The target is a tetratricopeptide repeat protein from Nostocales, possibly just one domain of it: AWYNRGYALDDLERNEQAIASYDKAVEFKPDYHQAWYNRGYALRNLGRNEEAIASYDKAVEFKPDYHQAWNNRGNALDDLGRYEEAIASYDKAVEIKPDYDLAIRNRKYALKKLGSNPKKLPILSQIFQKLQAILKK

The starting binder is a nanobody of 118 residues: QVQLVESGGGLVQAGGSLRLSCAASRSIPGIRIMGWYRQAPGKQRELVADISSRGLTDYADSVKGRFTIARDNAKNTAYLQMNSLKPEDTAVYYCNAPVANIYAEELWGQGTQVTVSS

The two are predicted to dock like this:
């Protein structure tokens, strides 16, 4: 009952109310991976990305081959600027489903962001990267 | 339900220009990528261009330098400016947005015909 209420609230884009219903669903059934996944979706829609990641982590804990959860976990990480972790999460999605176009496209843009943001690299890596652009390794 | 609504196709002479538009029917948070695919008769569907919510772009090699994709996040609208059109660009152009909602992982437009005459 609580899962179905949360699902209907997501359909109406009432994300905070949906989260409350999913919270009750996983209180009654802690291994309810669909409820954890949908909770993560609602949290991400509200910009609560760290909480969304934790909810997706629960979803993949109970269903490790949940490629959609791995992809959406990557999206939350990407929104936080944690691009290496986002790429790793997208890689899990693609490992599970090699033709998963959404994850492949999301990974592509996370890589572009990582390559264009030198603040995300250690200082030595940034120096090495610039040297490789001038010289061969 | 969110729908993608396309416009701007048509018939144009080679060397001409067209501008395609694609709008989401209502604002939703988290449309991360919007883009265009095309499919010519007897060919496989191919990605033409896409653009992230932060303005990063990717283009098929066949359209680089001729097509420009842009996005208005406030309106949830993407635009494809197609310049220097060639007969080889003739295809049905489909707007696409991966959205990962509880019903579907992506949205598609109905397609708009672009025909480039020699």
């Amino acid at each position: 009952a609580w899962y179905n209420r949360g699902y209907a609230l997501d359909d109406l884009e009432r994300n905070e109310q949906a989260i409350a219903s999913y919270d009750k669903a996983v209180e009654f059934k802690p291994d309810y991976h669909q409820a954890w996944y949908n909770r993560g979706y609602a949290l991400r829609n509200l910009g609560r990305n760290e909480e969304a990641i934790a909810s997706y982590d629960k979803a993949v804990e109970f269903k490790p081959d949940y490629h959609q959860a791995w992809n959406n976990r990557g999206n939350a990480l990407d929104d936080l600027g944690r691009y290496e972790e986002a790429i790793a999460s997208y890689d899990k999605a693609v490992e599970i489903k090699p033709d998963y176009d959404l994850a492949i496209r999301n990974r592509k843009y996370a890589l572009k962001k990582l390559g264009s943001n030198p603040k995300k690299l250690p200082i030595l890596s940034q120096i090495f990267q610039k040297l490789q652009a001038i010289l061969k390794k | 339900q969110v729908q993608l609504v396309e416009s701007g196709g048509g018939l144009v002479q080679a060397g001409g220009s067209l501008r395609l538009s694609c709008a989401a029917s209502r604002s939703i948070p988290g449309i991360r990528i919007m883009g265009w695919y095309r499919q010519a008769p007897g060919k496989q569907r191919e990605l033409v261009a896409d653009i992230s919510s932060r303005g990063l772009t990717d283009y098929a090699d066949s359209v680089k330098g001729r097509f420009t994709i842009a996005r208005d996040n406030a309106k949830n609208t993407a635009y494809l400016q197609m310049n220097s059109l060639k007969p080889e660009d003739t295809a049905v152009y489909y707007c696409n947005a991966p959205v990962a909602n509880i019903y579907a992982e992506e949205l598609w437009g109905q397609g708009t015909q672009v025909t480039v005459s020699s």

The site is mostly helical. It includes tyrosines and asparagines, an acidic pair at Asp78 and Asp79, and a basic stretch running through Arg105, Lys108, Lys112 and Lys113. All structures and binding effects here are computed, with nothing measured.

Numbering is sequential along each chain, so it won't match standard antibody schemes. Swapped residues belong to the binder, and the partners they touch belong to the target. Each variant is compared with the parent sequence, meaning the best design so far.

The first variant combines Pro29→Gln in CDR1 with Thr57→Trp in CDR2. Pro29 rests on Asn45, and Thr57 makes a backbone hydrogen bond to Lys112. Predicted binding is about on par with the parent sequence, which stays. Gln29 only grazes Asn45, and Trp57 brushes Tyr109 and Lys112, so the larger side chains seem to find little to hold.

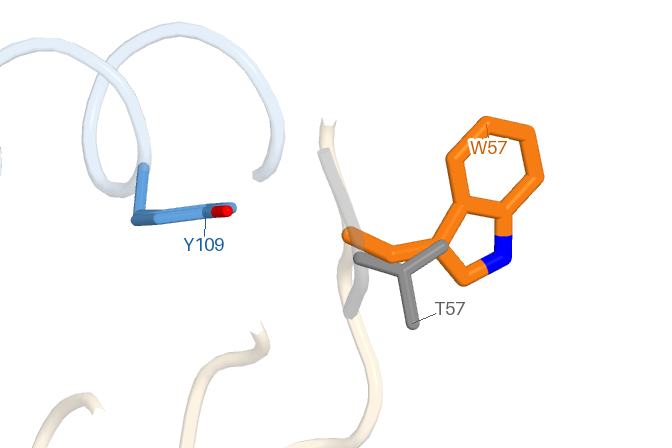
Thr57→Trp near the target's Tyr109, with the old side chain in gray, the new one in orange and target residues in blue. In every panel, a dashed line is a polar contact in that particular model; the text goes by what most predictions agree on, which may be fewer bonds.

Next come Ile28→Val and Ile33→Tyr, both in CDR1. Ile28 hardly reaches Glu13, while Ile33 sits against Arg105 and Tyr109. What the pair does, basically, is cut predicted binding sharply, and it is dropped. No reliable bound structure emerges. A tyrosine ring may be too big for the space at 33, though the two swaps can't be separated.

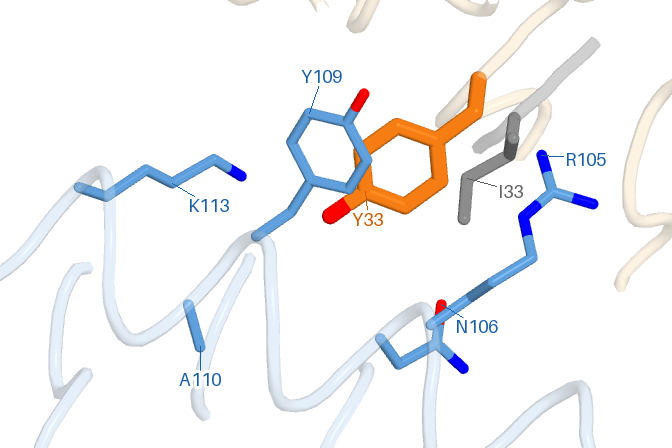
Ile33→Tyr among the target's Arg105, Asn106 and Tyr109.

Ile102→Thr changes a CDR3 residue that lies against Tyr7, Asp10, Asn38 and Tyr41. The short version: no real change in predicted binding, so Ile102 stays. Threonine keeps the contacts with Asn38 and Tyr41, which suggests that the extra reach of isoleucine adds little.

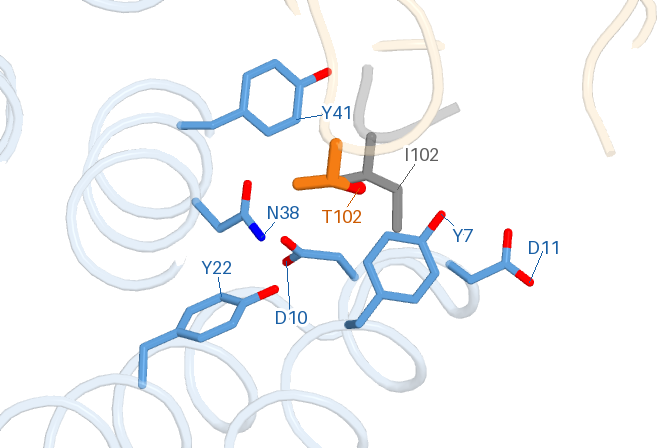
Ile102→Thr with the target's Tyr7, Asp10, Asn38 and Tyr41.

Glu105→Leu, also in CDR3, replaces a side chain that hydrogen-bonds to Gln68 and leans on Tyr100. This variant is predicted to bind more loosely than the parent sequence and is set aside. Its placement on the target is uncertain. Leucine can't make that side-chain hydrogen bond, and presumably nothing here compensates.

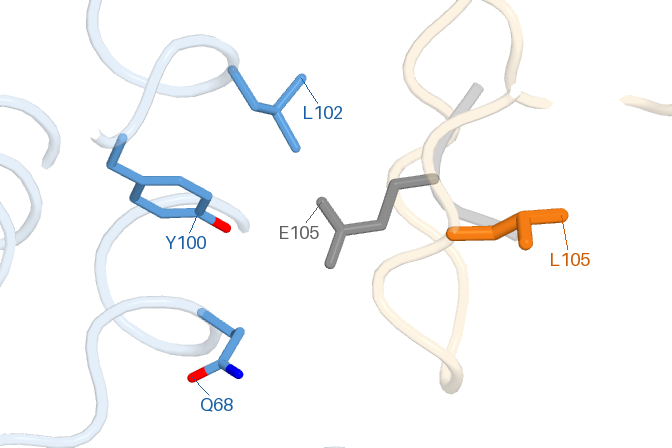
Glu105→Leu beside the target's Gln68, Tyr100 and Leu102.

Pro98→Leu and Tyr103→Leu come together in CDR3. Pro98 contacts Leu102 and Arg105, and Tyr103 touches Tyr7 and hydrogen-bonds to Asp11. Their predicted effect is a large drop in binding, so neither is kept. With no dependable pose to inspect, the cause could be a changed loop shape, the loss of the tyrosine's contacts, or both.

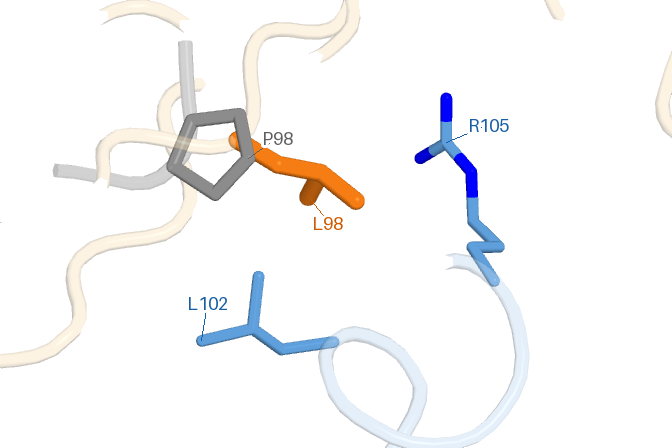
Pro98→Leu next to the target's Leu102 and Arg105.

The next variant pairs Arg54→Glu in CDR2 with Val99→Ile in CDR3. Arg54 lies against Lys113, positive beside positive, and Val99 has no steady partner. In short, predicted binding is better, and this becomes the parent sequence. Glu54 forms a salt bridge with Lys113, although it also sits near the like-charged Asp78, while Ile99 just skims Tyr41. Turning repulsion into attraction is the plausible reason, but the charge reversal isn't tested alone.

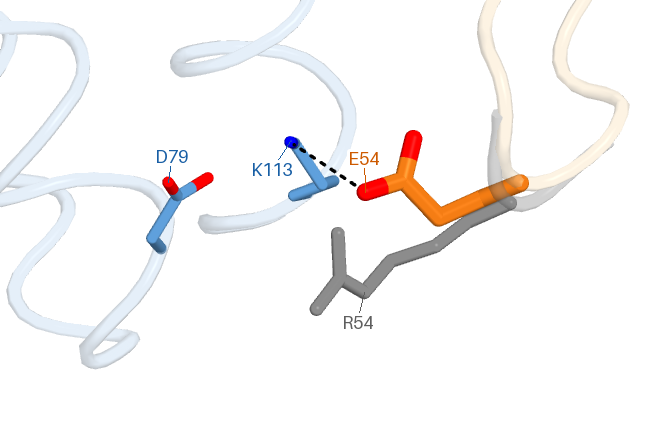
Arg54→Glu near the target's Asp79 and Lys113.

Ala100→Asn alters a CDR3 residue whose backbone hydrogen-bonds to Asn72. The binder is expected to be looser than the parent sequence, so alanine remains. The backbone now bonds to Tyr41 instead, and the binder's Arg32 and Tyr37 lose packing on the target's Asp78 and Arg105, respectively. The larger side chain may nudge the whole binder, though the contacts don't settle it.

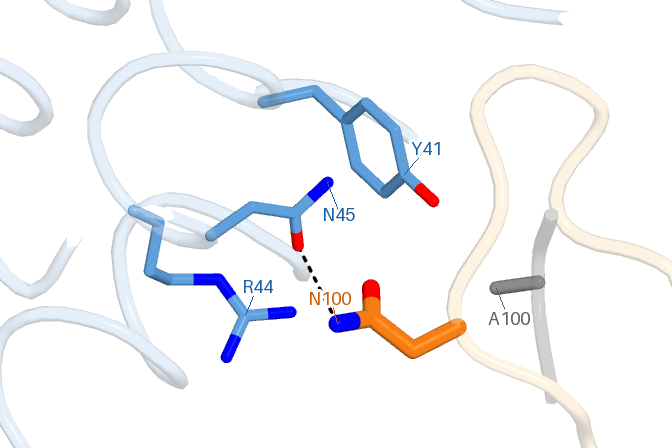
Ala100→Asn near the target's Tyr41, Arg44 and Asn45, with the old binder laid onto the new pose.

Ser53→Arg is at a CDR2 position with no consistent target contact. What it does is boost predicted binding, and it joins the parent sequence. Arg53 makes a salt bridge with Asp79, while the binder's Leu56 slips off Lys113. A long, positive side chain apparently reaches an acidic patch that serine can't.

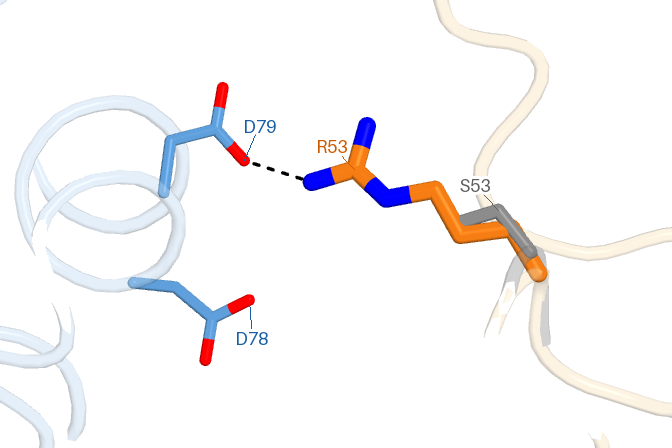
Ser53→Arg with the target's Asp78 and Asp79.

Arg32→Tyr in CDR1 comes with Leu56→Ile in CDR2. Arg32 forms salt bridges with Asp78 and Asp79 and hydrogen-bonds to Asn75, despite the positive Arg44 nearby. Leu56 rests on Tyr109 and Lys112. The upshot is much worse predicted binding, and both swaps are discarded. The complex can't be modelled with confidence. Losing the arginine's charge is the obvious suspect, though the branching change at 56 may contribute.

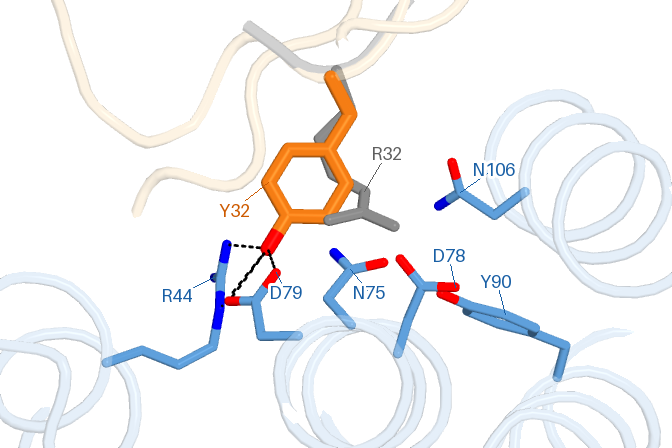
Arg32→Tyr among the target's Arg44, Asn75, Asp78 and Asp79.

Ser52→Asn changes a small CDR2 residue tucked against Tyr109. This binder is predicted to be weaker than the parent sequence, which is retained. Asn52 still touches Tyr109, but the binder's Glu54 no longer packs against Lys113. Extra bulk may disturb how the loop sits.

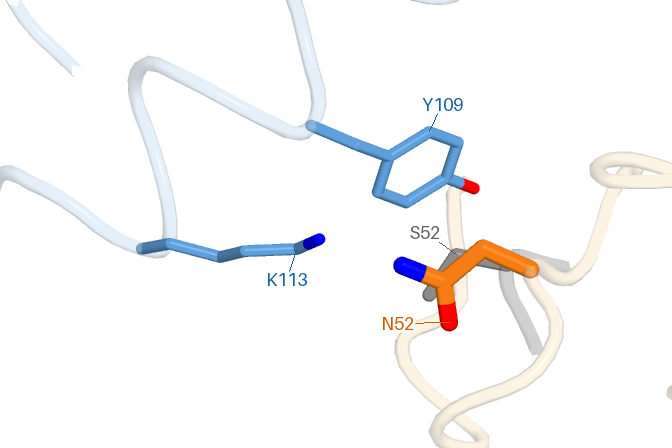
Ser52→Asn beside the target's Tyr109 and Lys113.

Back in CDR3, Pro98→Glu is paired with Asn101→Thr. Pro98 sits on Leu102 and Arg105, and Asn101 on Tyr41. Together they raise predicted binding, and both carry forward. Glu98 keeps the Leu102 contact and hydrogen-bonds to Asn71, Asn75 and Asn106, whereas Thr101 scarcely meets Tyr41. Asparagine amides are good donors for a carboxylate, so the glutamate probably matters more, though this variant can't prove it.

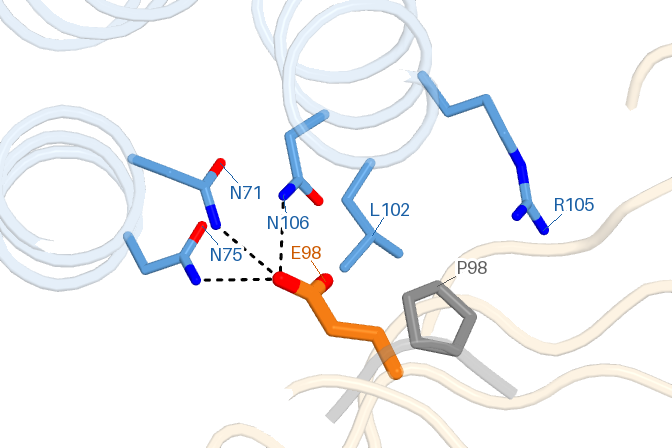
Pro98→Glu among the target's Asn71, Asn75, Leu102 and Asn106.

Glu105→Met and Glu106→Trp are neighbors in CDR3. Glu105 touches Gln68, Tyr100 and Leu102, with a hydrogen bond to Tyr100, and Glu106 touches Leu102. The short version for this pair: better predicted binding, and a new parent sequence. Met105 makes little contact, but Trp106 lies across Asp101, Leu102 and Arg105 and hydrogen-bonds to Asp101.

An indole offers both a broad face and a hydrogen-bond donor, which may supply the compensation that Glu105→Leu lacked. Nearby contacts shift too: the target's Arg105 lets go of the binder's framework Tyr37 and gains a salt bridge with its Asp58.

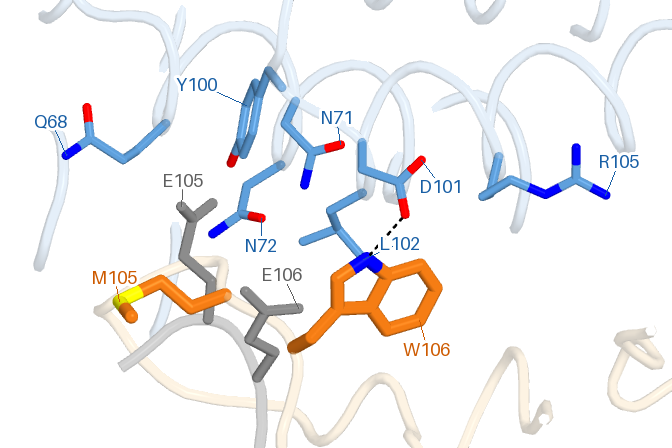
Glu105→Met and Glu106→Trp with the target's Tyr100, Asp101, Leu102 and Arg105.

Arg32→Met is a single swap. In the parent sequence, Arg32 pairs with Asp78 and Asp79 and hydrogen-bonds to Asn75 and Tyr90. The variant is expected to be far looser and is not kept. Met32 still packs against Asn75 and Asp78, but the salt bridges and hydrogen bonds are gone. Filling the space seems to be no substitute for the charged guanidinium group.

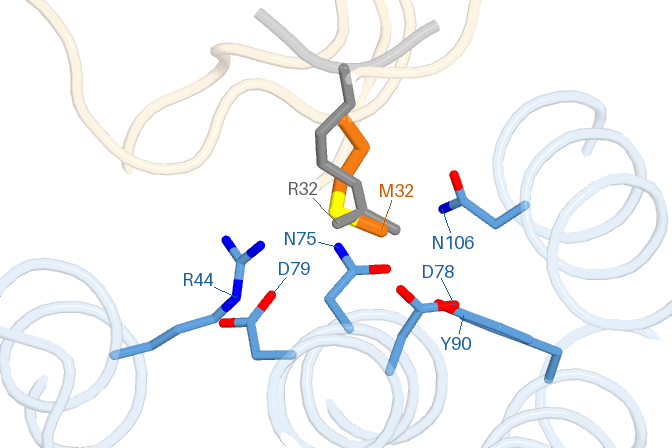
Arg32→Met among the target's Asn75, Asp78, Asp79 and Tyr90.

Arg32→Thr puts a short polar residue in place of that same arginine and its links to the acidic pair. What it does is reduce predicted binding steeply, so the parent sequence stands. No trustworthy pose results. Threonine is uncharged and probably too short to reach the arginine's partners.

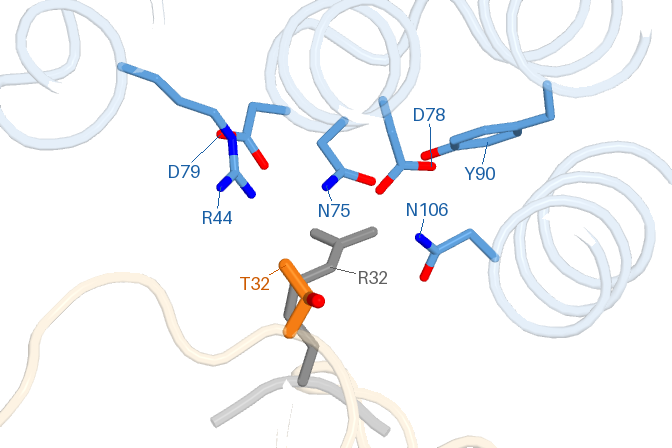
Arg32→Thr near the target's Asn75, Asp78, Asp79 and Tyr90.

Glu98→Gly and Thr101→Leu follow in CDR3. Glu98 hydrogen-bonds to Asn75 and Asn106 and touches Leu102, while Thr101 lightly brushes Tyr41 and Asn72. In brief, computed binding is much worse, and the pair is dropped. Leu101 does pack on Tyr41, but Gly98 loses the hydrogen bonds and most of the Leu102 contact. That loss, perhaps with a floppier loop, is the likelier explanation.

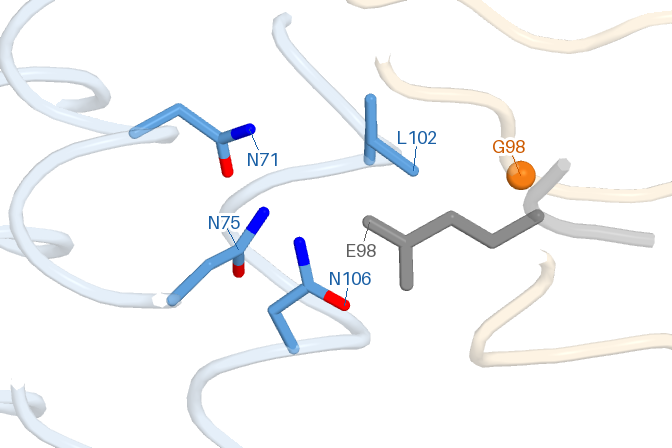
Glu98→Gly with the target's Asn71, Asn75, Leu102 and Asn106.

Ser52→Arg and Leu56→Trp both enlarge CDR2. Each old residue touches Tyr109, and Leu56 also touches Lys113. The binder is predicted to be looser than the parent sequence, which is unchanged. Arg52 gains a salt bridge with Asp78 but sits near the positive Lys113, and Trp56 spreads over Tyr109, Lys112 and Lys113. Meanwhile the binder's Ile33 loses its packing on Arg105, Asn106 and Tyr109, so the added bulk may pry CDR1 away.

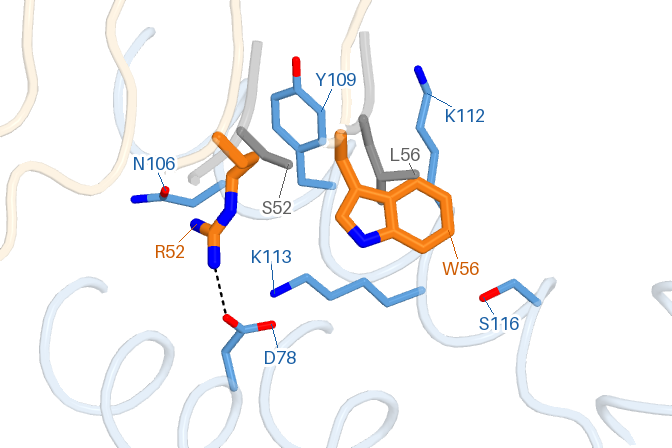
Ser52→Arg and Leu56→Trp near the target's Asp78, Tyr109, Lys112 and Lys113.

Arg32→Leu comes with Leu56→Val. Arg32 holds Asp78, Asp79, Asn75 and Tyr90, and Leu56 covers Tyr109 and Lys113. The predicted effect is a heavy loss of binding, and neither swap is kept. No convincing bound arrangement is found. Given the single swaps at 32, losing arginine could account for this whatever valine does.

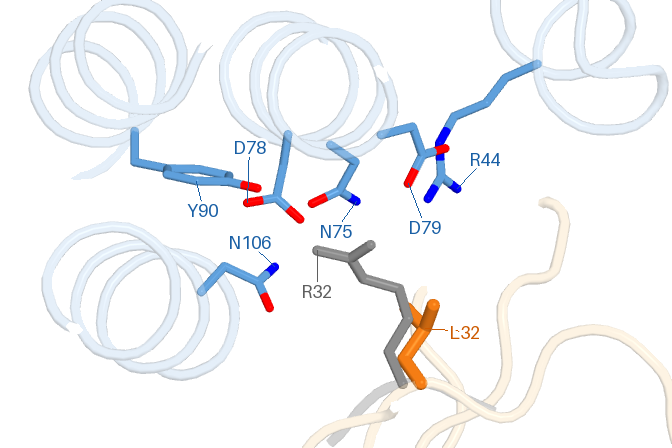
Arg32→Leu among the target's Asn75, Asp78, Asp79 and Tyr90.

The best design overall carries Ser53→Arg, Arg54→Glu, Pro98→Glu, Val99→Ile, Asn101→Thr, Glu105→Met and Glu106→Trp. It is predicted to bind far better than the starting nanobody, with a confidently modelled interface.

Its sequence is: QVQLVESGGGLVQAGGSLRLSCAASRSIPGIRIMGWYRQAPGKQRELVADISREGLTDYADSVKGRFTIARDNAKNTAYLQMNSLKPEDTAVYYCNAEIATIYAMWLWGQGTQVTVSS

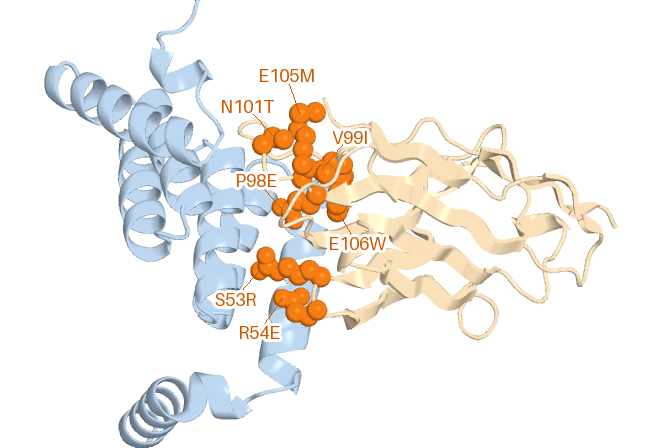
The whole final complex, with the target in pale blue, the binder in pale orange and side chains that differ from the start as orange spheres.

For this target, the predictions favor charge matched patch by patch. The acidic Asp78 and Asp79 want arginine at binder positions 32 and 53, and 32 is the most clearly supported position of all. The basic stretch suits acidic partners, with the binder's Asp50 and Asp58 facing Arg105, its Asp58 also reaching Lys108, and its Glu54 facing Lys113.

In CDR3, the models favor a hydrogen-bond acceptor such as Glu98 against the target's asparagines, and a large aromatic such as Trp106 over Asp101, Leu102 and Arg105. Both of these, like Glu54, arrive in paired swaps, so their individual value is inferred. Around the target's Tyr109, the favored arrangement keeps the binder's Ile33, Ser52 and Leu56.

The predictions argue against an uncharged residue at binder position 32, extra bulk at 52 or 100, and removing the polar contacts at 98 or 105 with nothing to replace them.